Mutating a nanobody against an archaeal methylmalonyl-CoA epimerase

An arginine on one of the target's loops stood out at this site, with acidic, basic and aromatic side chains of the binder all gathered around it. The target was methylmalonyl-CoA epimerase from a Euryarchaeota archaeon, possibly a single domain of the protein, and the binder was a 113-residue nanobody. All structures were computed, and the effect of each mutation was obtained by comparing modelled interfaces, with nothing measured in the laboratory.

Target sequence: MIGPAHHVGIAVKRLEDGVVPYRALGFEPASMEDIPSEGVRAAFLLAGGVQIELLESLRPDGVIARFIERRGEGLHHLAFATDDIRTAMTRLQTGGLELVDTEPRRGAHGRLVAFVHPRTAHGVLIELVQESALSRKPATQRD

Starting nanobody: DVQLQASGGGSVQAGGSLRLSCVASQNISFILEVGWYRQVPGSQRERVALILHGLIRYAGSVEGRFTISRDNAKNSIYLQMNNLKPEDSAVYYCRAWDYGDYWGQGTQVTVSS

Computed backbone of the complex, before any changes:
Amino acid sequence: MIGPAHHVGIAVKRLEDGVVPYRALGFEPASMEDIPSEGVRAAFLLAGGVQIELLESLRPDGVIARFIERRGEGLHHLAFATDDIRTAMTRLQTGGLELVDTEPRRGAHGRLVAFVHPRTAHGVLIELVQESALSRKPATQRD
Amino acid sequence: DVQLQASGGGSVQAGGSLRLSCVASQNISFILEVGWYRQVPGSQRERVALILHGLIRYAGSVEGRFTISRDNAKNSIYLQMNNLKPEDSAVYYCRAWDYGDYWGQGTQVTVSS
């Protein structure tokens, strides 16, 4: 039901600086994108089977900017894919996890998202992601 | 220990406004979650608003009417409540969480028809 790890979101002040450690690890950004609907600029890096999303806020009052103000740069969330976000949310609540969102929210590229509170996840902010048909990889590309 | 002191409750007619304040005894600027909860006698506490990891979230019943904010310089968390309804009557509690779980003592809000 909940699929593989989808991505790791990392808050950075500037993308050009944020990519430096990952280049040292041997990774280059596959793409960069402004996502005005989320108030961020993103750099997407493929680390084997897991995507790393470096996130820079477009606005001083955006989600990433507020996070950095509190904690500095660093890990913001870990995301997992699901084919059925509503069923996944219900099962996680029944399993004792606390949801931040009571309903799925629309994210970038037509995907649906919901957050799980870190209080019941050992301090990790977890994001559930249901991809839209436009955002999904073809089956032949997943392997 | 972080101690939270909530205030600003009171009685108001439907359609009115109140501003709740919650002052912390220690610096909470680095706290991961700050939020407001409410409880009607005989019911469980429900989440009203929170700020977590930069996310801002509201219960559906208050969205568009309530605004959570914080002022790091004053070590304070606020809840601006507009267009109040009788259903909003409850004891309101502020909360802070960063592996320690801290609650204020509550402040009563009563909205009359």
């Amino acid at each position: 039901m909940i699929g593989p790890a989808h991505h790791v979101g990392i808050a950075v002040k500037r993308l050009e600086d944020g990519v430096v450690p990952y280049r040292a690890l041997g990774f280059e950004p596959a793409s960069m994108e402004d996502i005005p609907s989320e108030g961020v600029r993103a750099a997407f890096l493929l680390a084997g089977g897991v995507q790393i999303e470096l996130l820079e806020s477009l606005r001083p009052d955006g989600v990433i900017a507020r996070f950095i103000e509190r904690r500095g740069e660093g890990l913001h969330h870990l995301a997992f894919a699901t084919d059925d976000i509503r069923t996944a949310m219900t099962r996680l609540q029944t399993g004792g996890l606390e949801l931040v969102d009571t309903e799925p929210r629309r994210g970038a590229h037509g995907r649906l998202v919901a957050f799980v509170h870190p209080r019941t996840a050992h301090g990790v902010l977890i994001e559930l992601v249901q991809e839209s048909a436009l955002s999904r990889k073809p089956a032949t590309q997943r392997d | 220990d972080v101690q939270l002191q909530a205030s600003g409750g009171g009685s108001v007619q439907a359609g009115g406004s109140l501003r709740l304040s919650c002052v912390a005894s220690q610096n909470i600027s680095f706290i991961l979650e700050v939020g407001w909860y409410r409880q009607v006698p005989g019911s469980q506490r429900e989440r009203v608003a929170l700020i977590l990891h930069g996310l801002i979230r509201y219960a559906g019943s208050v969205e568009g009417r309530f605004t959570i904010s914080r002022d790091n310089a004053k070590n304070s968390i606020y809840l601006q409540m507009n267009n109040l309804k009788p259903e909003d009557s409850a004891v309101y509690y502020c909360r802070a969480w960063d592996y320690g779980d801290y609650w204020g003592q509550g402040t009563q809000v009563t909205v009359s028809s």

Residues are numbered sequentially along each chain, without an antibody numbering scheme. The loop arginine was the target's R119, next to H117 and P118. The site also took in a helical stretch (V63, R66, F67, R70 and R71), strand residues (H76, R105 and F115) and further loop residues (E98 to D101, G123 and L125). It was rich in arginine, with some hydrophobic surface and a few acids. Each trial made one mutation in the running best, which at first was the starting nanobody.

Trial 1. R57H, in CDR2, gave a large predicted loss. The binder's R57 had formed a salt bridge with the target's D101 and packed against the target's R105, despite their like charges. Histidine is shorter and mostly uncharged at neutral pH, so it probably could not replace that pairing. The mutant could not be placed on the target with confidence, which left its contacts unknown, and the mutation was dropped.

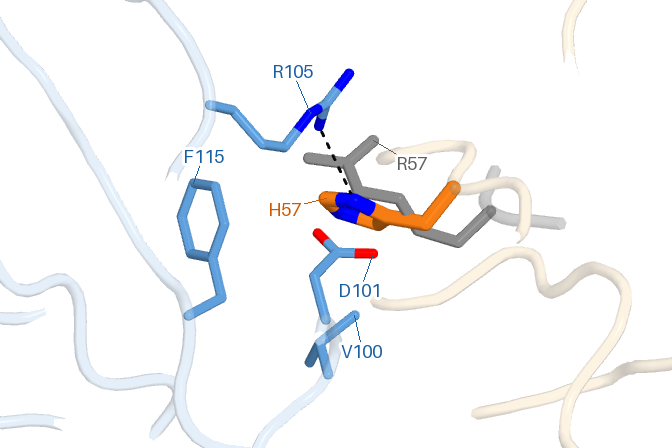
R57H near the target's V100, D101, R105 and F115, with the old side chain in gray, the new one in orange and target residues in blue. Dashes in these pictures mark polar contacts in a single prediction; the text counts only contacts that most of the models share.

Trial 2. R95G, in CDR3, was predicted to be neutral. The binder's R95 had rested against the target's R119, one positive charge beside another, whereas glycine made no lasting contact. Elsewhere, salt bridges appeared between the binder's R47 and the target's E98, and between the binder's own D101 and the target's R119. These and the relief of repulsion may have offset the lost packing. The running best kept R95.

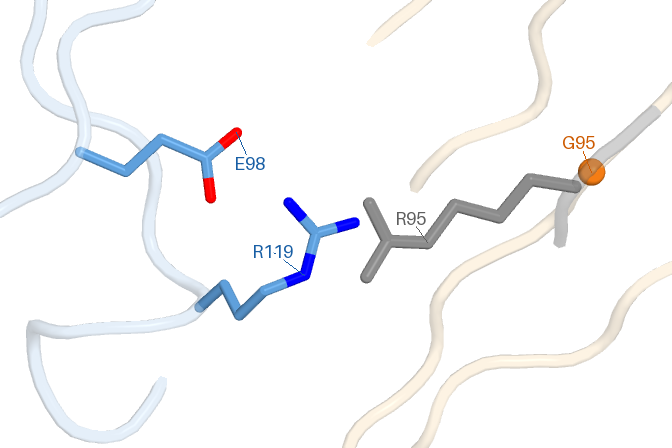
R95G with the target's E98 and R119.

Trial 3. With G54A, in CDR2, predicted affinity was far lower. The backbone of the binder's G54 had made a hydrogen bond to the target's R66, and the alanine variant yielded no reliable model of the complex. Alanine adds only a methyl group, but glycine can fit tight spaces and adopt backbone angles that other residues disfavor. Either property could have mattered so close to the target's helix. Glycine stayed.

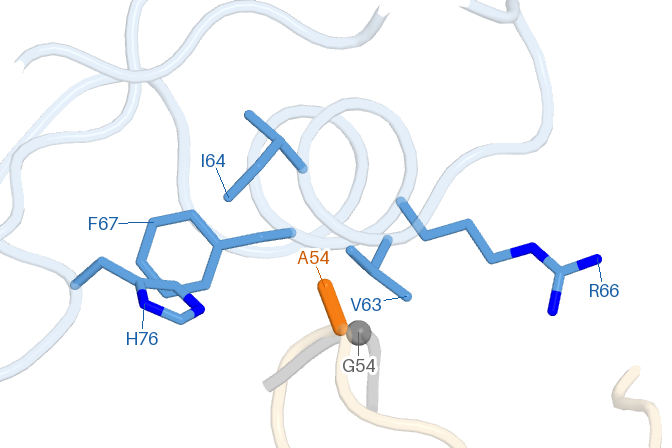
G54A among the target's V63, I64, R66, F67 and H76.

Trial 4. S29T, in CDR1, left predicted affinity about the same. The binder's S29 had hydrogen-bonded through its backbone to the target's R70, while threonine only grazed that residue. The bond thus seemed to contribute little, as might be expected at an exposed edge where water competes for the same groups. The mutation was not kept.

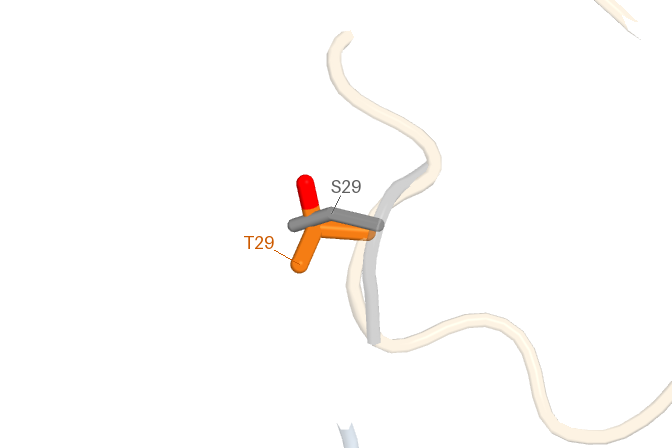
S29T, with no target residue near enough to be drawn.

Trial 5. R57M was predicted to be deleterious. Methionine offers a long, flexible side chain like that of the binder's R57, but has no charge with which to pair with the target's D101. Its complex was too uncertain for contacts to be read. The result suggested that length alone was not enough here, and arginine remained.

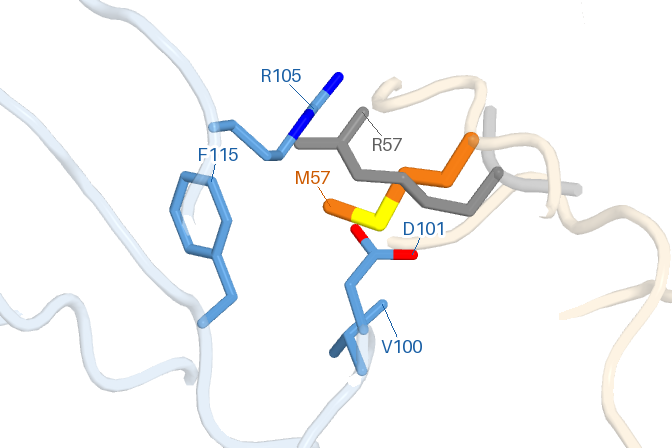
R57M beside the target's V100, D101, R105 and F115.

Trial 6. R57K produced a predicted loss. Lysine preserved the positive charge that the binder's R57 had presented to the target's D101, yet no dependable binding position emerged. Arginine ends in a flat guanidinium group that can donate several hydrogen bonds and stack on another arginine, such as the target's R105. Lysine's compact amine does these jobs less well, so shape probably mattered along with charge. The running best was unchanged.

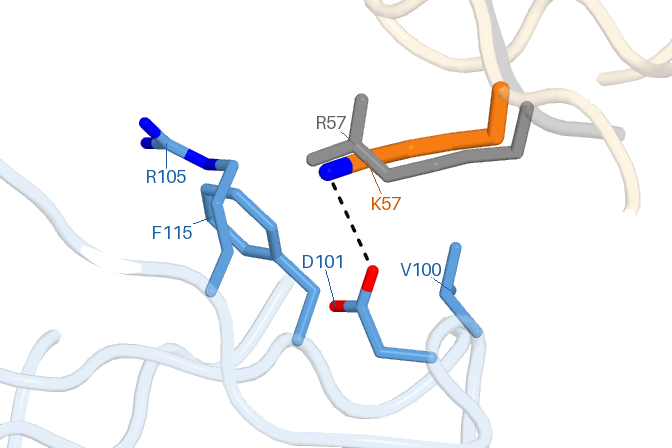
R57K with the target's V100, D101, R105 and F115.

Trial 7. For D98G, in CDR3, the predicted effect was neutral. The binder's D98 had formed a salt bridge with the target's R71, and glycine had no consistent contact with the target. Salt bridges on a surface often earn little, because both charges give up favorable contact with water to form them. That may have been the case here, in contrast to position 57. D98 was retained.

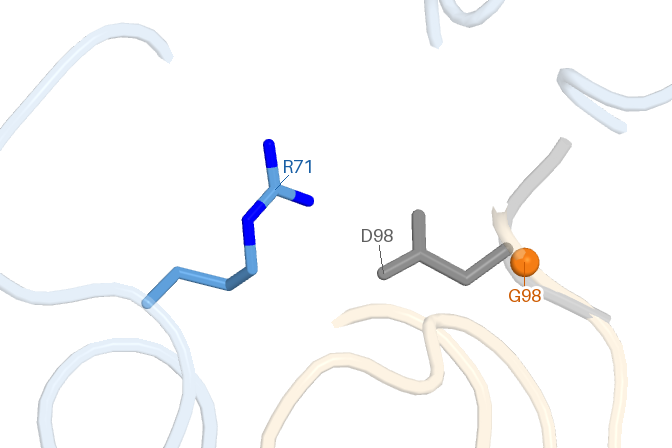
D98G and the target's R71.

Trial 8. I56Y, in CDR2, lowered predicted affinity. The binder's I56 had packed against the target's R66, but the tyrosine variant could not be modelled confidently on the target. Although aromatic rings often pair well with arginine, this one may have been too bulky, or the loop may have relied on isoleucine's branched shape. The mutation was discarded.

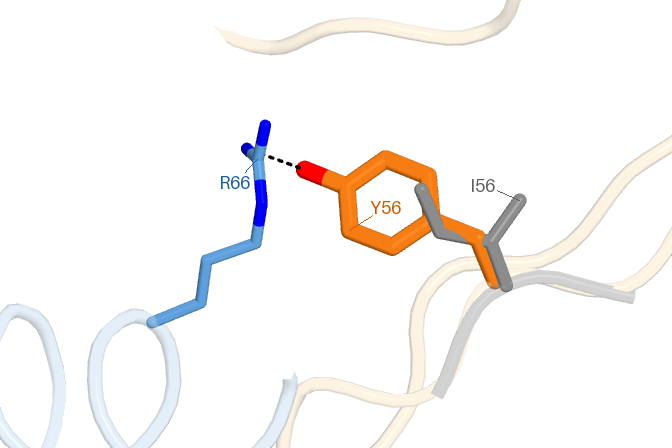
I56Y next to the target's R66.

Trial 9. L32R, in CDR1, produced a predicted gain. The binder's L32 had packed on the target's R71. Arginine kept that packing and added a hydrogen bond to the backbone of the target's G123, plausibly because it has the reach and the polar tip that leucine lacks. This apparently outweighed placing a positive charge near R71. The salt bridge from the binder's R47 to the target's E98 also appeared, although it had accompanied a neutral result in trial 2. The L32R variant became the running best.

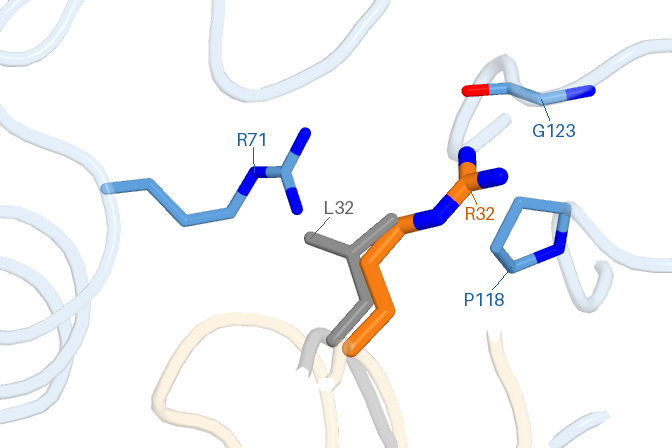
L32R with the target's R71, P118 and G123.

Trial 10. L52I, in CDR2, made no appreciable difference to predicted affinity. The binder's L52 had packed on the target's H117 and P118, and isoleucine held both while also touching the target's V100. The two side chains are hydrophobic isomers, and they seemed to cover this patch about equally well. The added contact brought no evident benefit, so leucine stayed.

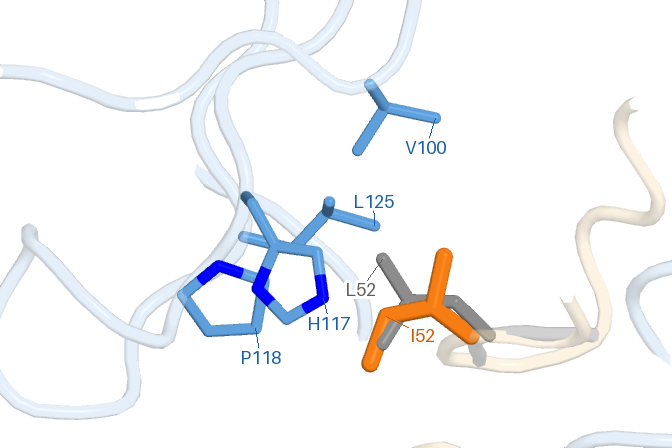
L52I against the target's V100, H117, P118 and L125.

Trial 11. R57Y led to a predicted loss. Tyrosine packed on the target's V100 and D101, and the backbone of the binder's I56 gained a hydrogen bond to the target's R105. However, the salt bridge to D101 and the side-chain packing on R105 were gone. The new contacts apparently did not make up for those of arginine, and the mutation was not carried forward.

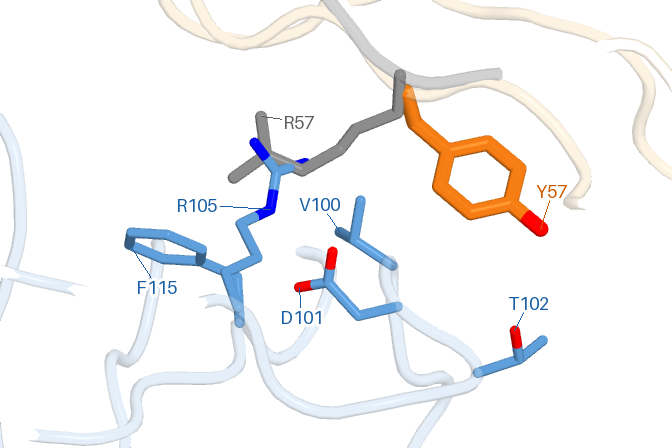
R57Y near the target's V100, D101, T102, R105 and F115.

Trial 12. Predicted affinity was lower with R57F. Phenylalanine lay against the target's V100, D101, R105 and F115, and the binder's L50 came to pack on V100. Against this, the salt bridge to D101 disappeared, as did the packing of the binder's R32 on the target's R71. A ring beside an aspartate can screen it from water without offering a countercharge, which may explain why broader packing did not help. R57 again remained.

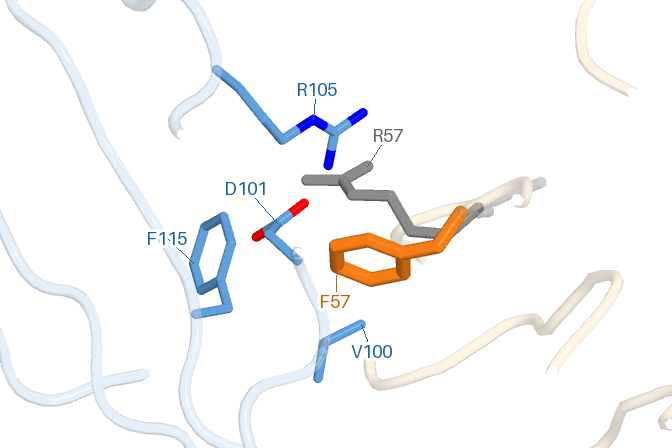
R57F among the target's V100, D101, R105 and F115.

Trial 13. I31M, in CDR1, was predicted to be beneficial. Both isoleucine and methionine made only glancing contact with the target's R70, so the contacts did not explain the gain. An unbranched, more flexible side chain might have let the loop settle differently, but that was conjecture. The running best now carried L32R+I31M.

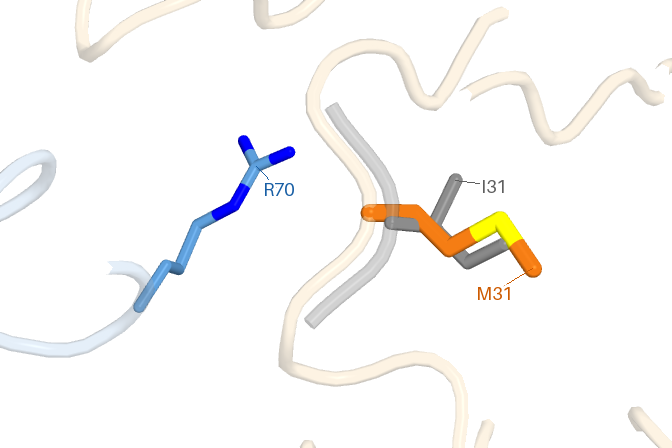
I31M near the target's R70.

Trial 14. H53D, in CDR2, raised predicted affinity. The binder's H53 had packed on the target's F67, H76 and L125, with hydrogen bonds from its backbone to H76 and from its side chain to the backbone of H76. Aspartate kept the packing on F67 and L125 and the bond from its own backbone, but gave up the other contacts with H76. Meanwhile, the binder's R32 gained packing on the target's P118. A smaller, negative residue may have suited these arginine-rich surroundings and left more room for R32, although it formed no salt bridge with the target. H53D joined the running best.

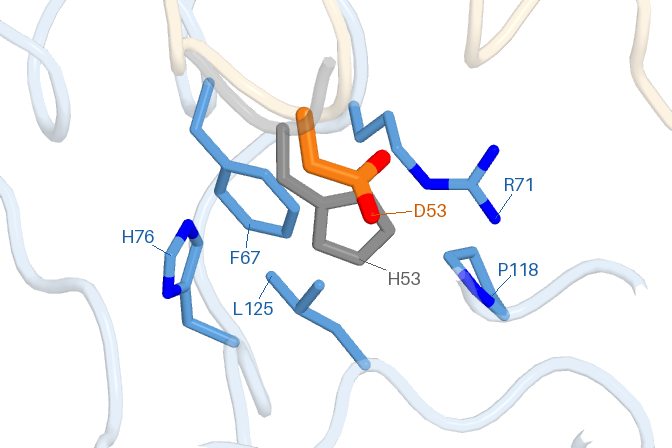
H53D with the target's F67, R71, H76, P118 and L125.

Trial 15. F30H, in CDR1, was neutral in the prediction. Phenylalanine and histidine alike only brushed the target's R70 and R71, and the one addition was packing of the binder's R47 on the target's V100. A ring so lightly engaged could apparently become smaller and more polar without consequence. The running best kept F30.

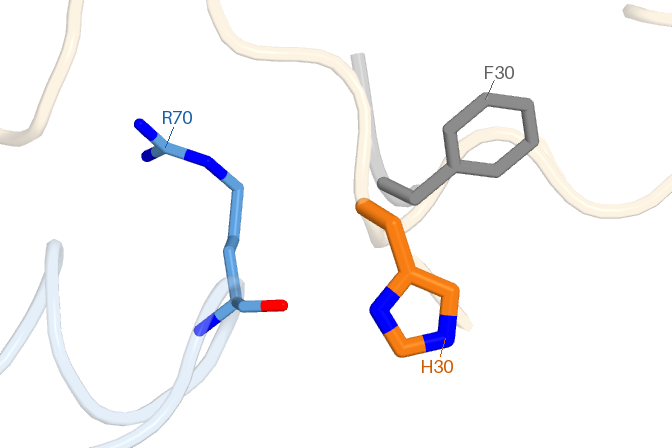
F30H near the target's R70.

Trial 16. L52I, tried now in the design carrying L32R+I31M+H53D, was predicted to be neutral. By this stage the binder's L52 already reached the target's V100 as well as H117 and P118, and isoleucine touched the same residues. As in trial 10, the patch seemed indifferent to where the side chain branched. Leucine was left in place.

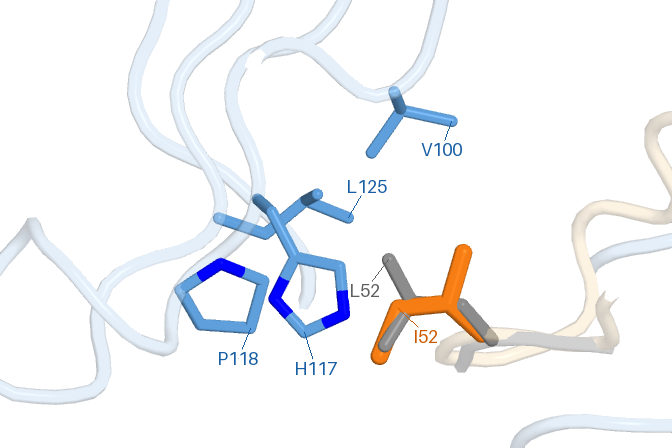
L52I beside the target's V100, H117, P118 and L125.

Trial 17. L55F, in CDR2, was predicted to be deleterious. The binder's L55 had nestled against the target's V63, F115 and L125. Phenylalanine kept these contacts and reached the target's H76, but the binder's R57 lost its packing on the target's D101. The larger ring may have overfilled a hydrophobic hollow and shifted the loop, disturbing a position already found to be sensitive. The mutation was dropped.

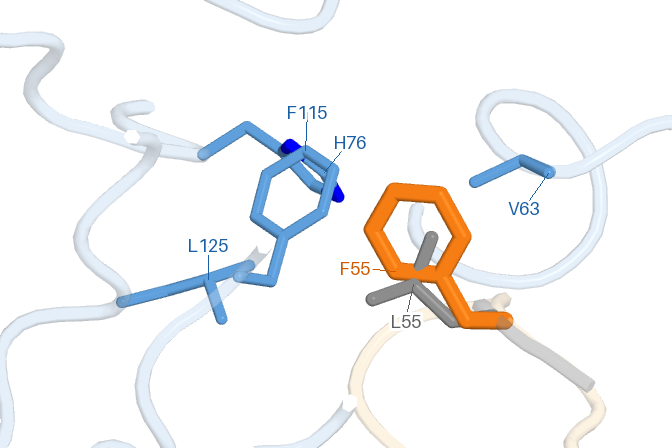
L55F among the target's V63, H76, F115 and L125.

Trial 18. D53R caused a large predicted loss. The binder's D53 had packed on the target's F67 and L125 and hydrogen-bonded through its backbone to the target's H76. With arginine, the prediction settled on no trustworthy arrangement of the complex. A long, positive side chain could have been both crowded and repelled near the target's R71 and the binder's R32. This would fit the order of aspartate, then histidine, then arginine, though size and charge could not be separated. D53 stayed.

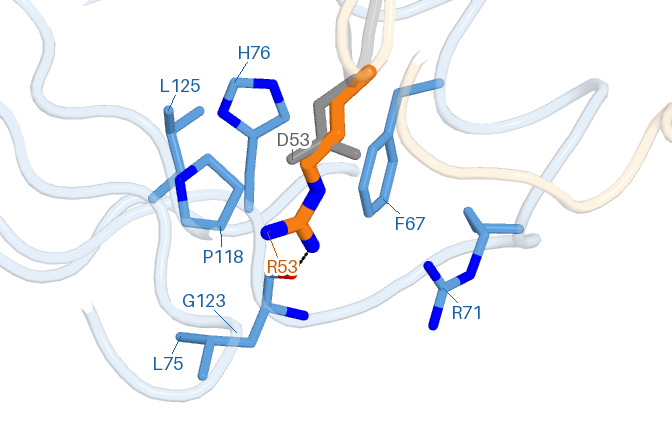
D53R with the target's F67, R71, H76, P118, G123 and L125.

The best design overall was I31M+L32R+H53D. Its predicted affinity was far higher than that of the starting nanobody, and its interface was modelled with confidence.

Final nanobody: DVQLQASGGGSVQAGGSLRLSCVASQNISFMREVGWYRQVPGSQRERVALILDGLIRYAGSVEGRFTISRDNAKNSIYLQMNNLKPEDSAVYYCRAWDYGDYWGQGTQVTVSS

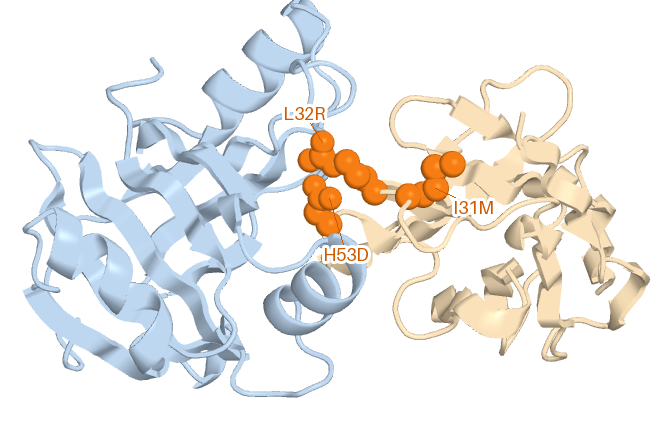
The final complex, with the target in pale blue, the binder in pale orange and the side chains that differ from the start as orange spheres.

The predictions favored a binder whose CDR2 fitted the target closely. Position 57 called for arginine, paired with the target's D101 and lying against its R105. Position 55 suited leucine against the target's V63, F115 and L125, while glycine at 54 and isoleucine at 56 met the target's R66. At 53, beside the target's F67, H76 and L125, a small acidic residue was preferred. Position 52 accepted either leucine or isoleucine over the target's V100, H117 and P118.

In CDR1, the predictions favored arginine at 32, reaching the backbone of the target's G123. They also favored methionine at 31, for unclear reasons, since its hydrogen bond to the target's R70 in the final model came from its backbone. The binder's E33 and W97 engaged the target's H117 and R119, and the binder's R47 met the target's E98 to V100, but these positions were never mutated and their importance went untested. Binder positions 29, 30, 95 and 98 tolerated the changes tried.

The changes to avoid, as predicted, were replacing the binder's R57, even with lysine, adding a side chain at 54, placing aromatic rings at 55 or 56, and putting a long positive residue at 53. On this target, a close fit and well-placed polar groups appeared to matter more than extra contacts.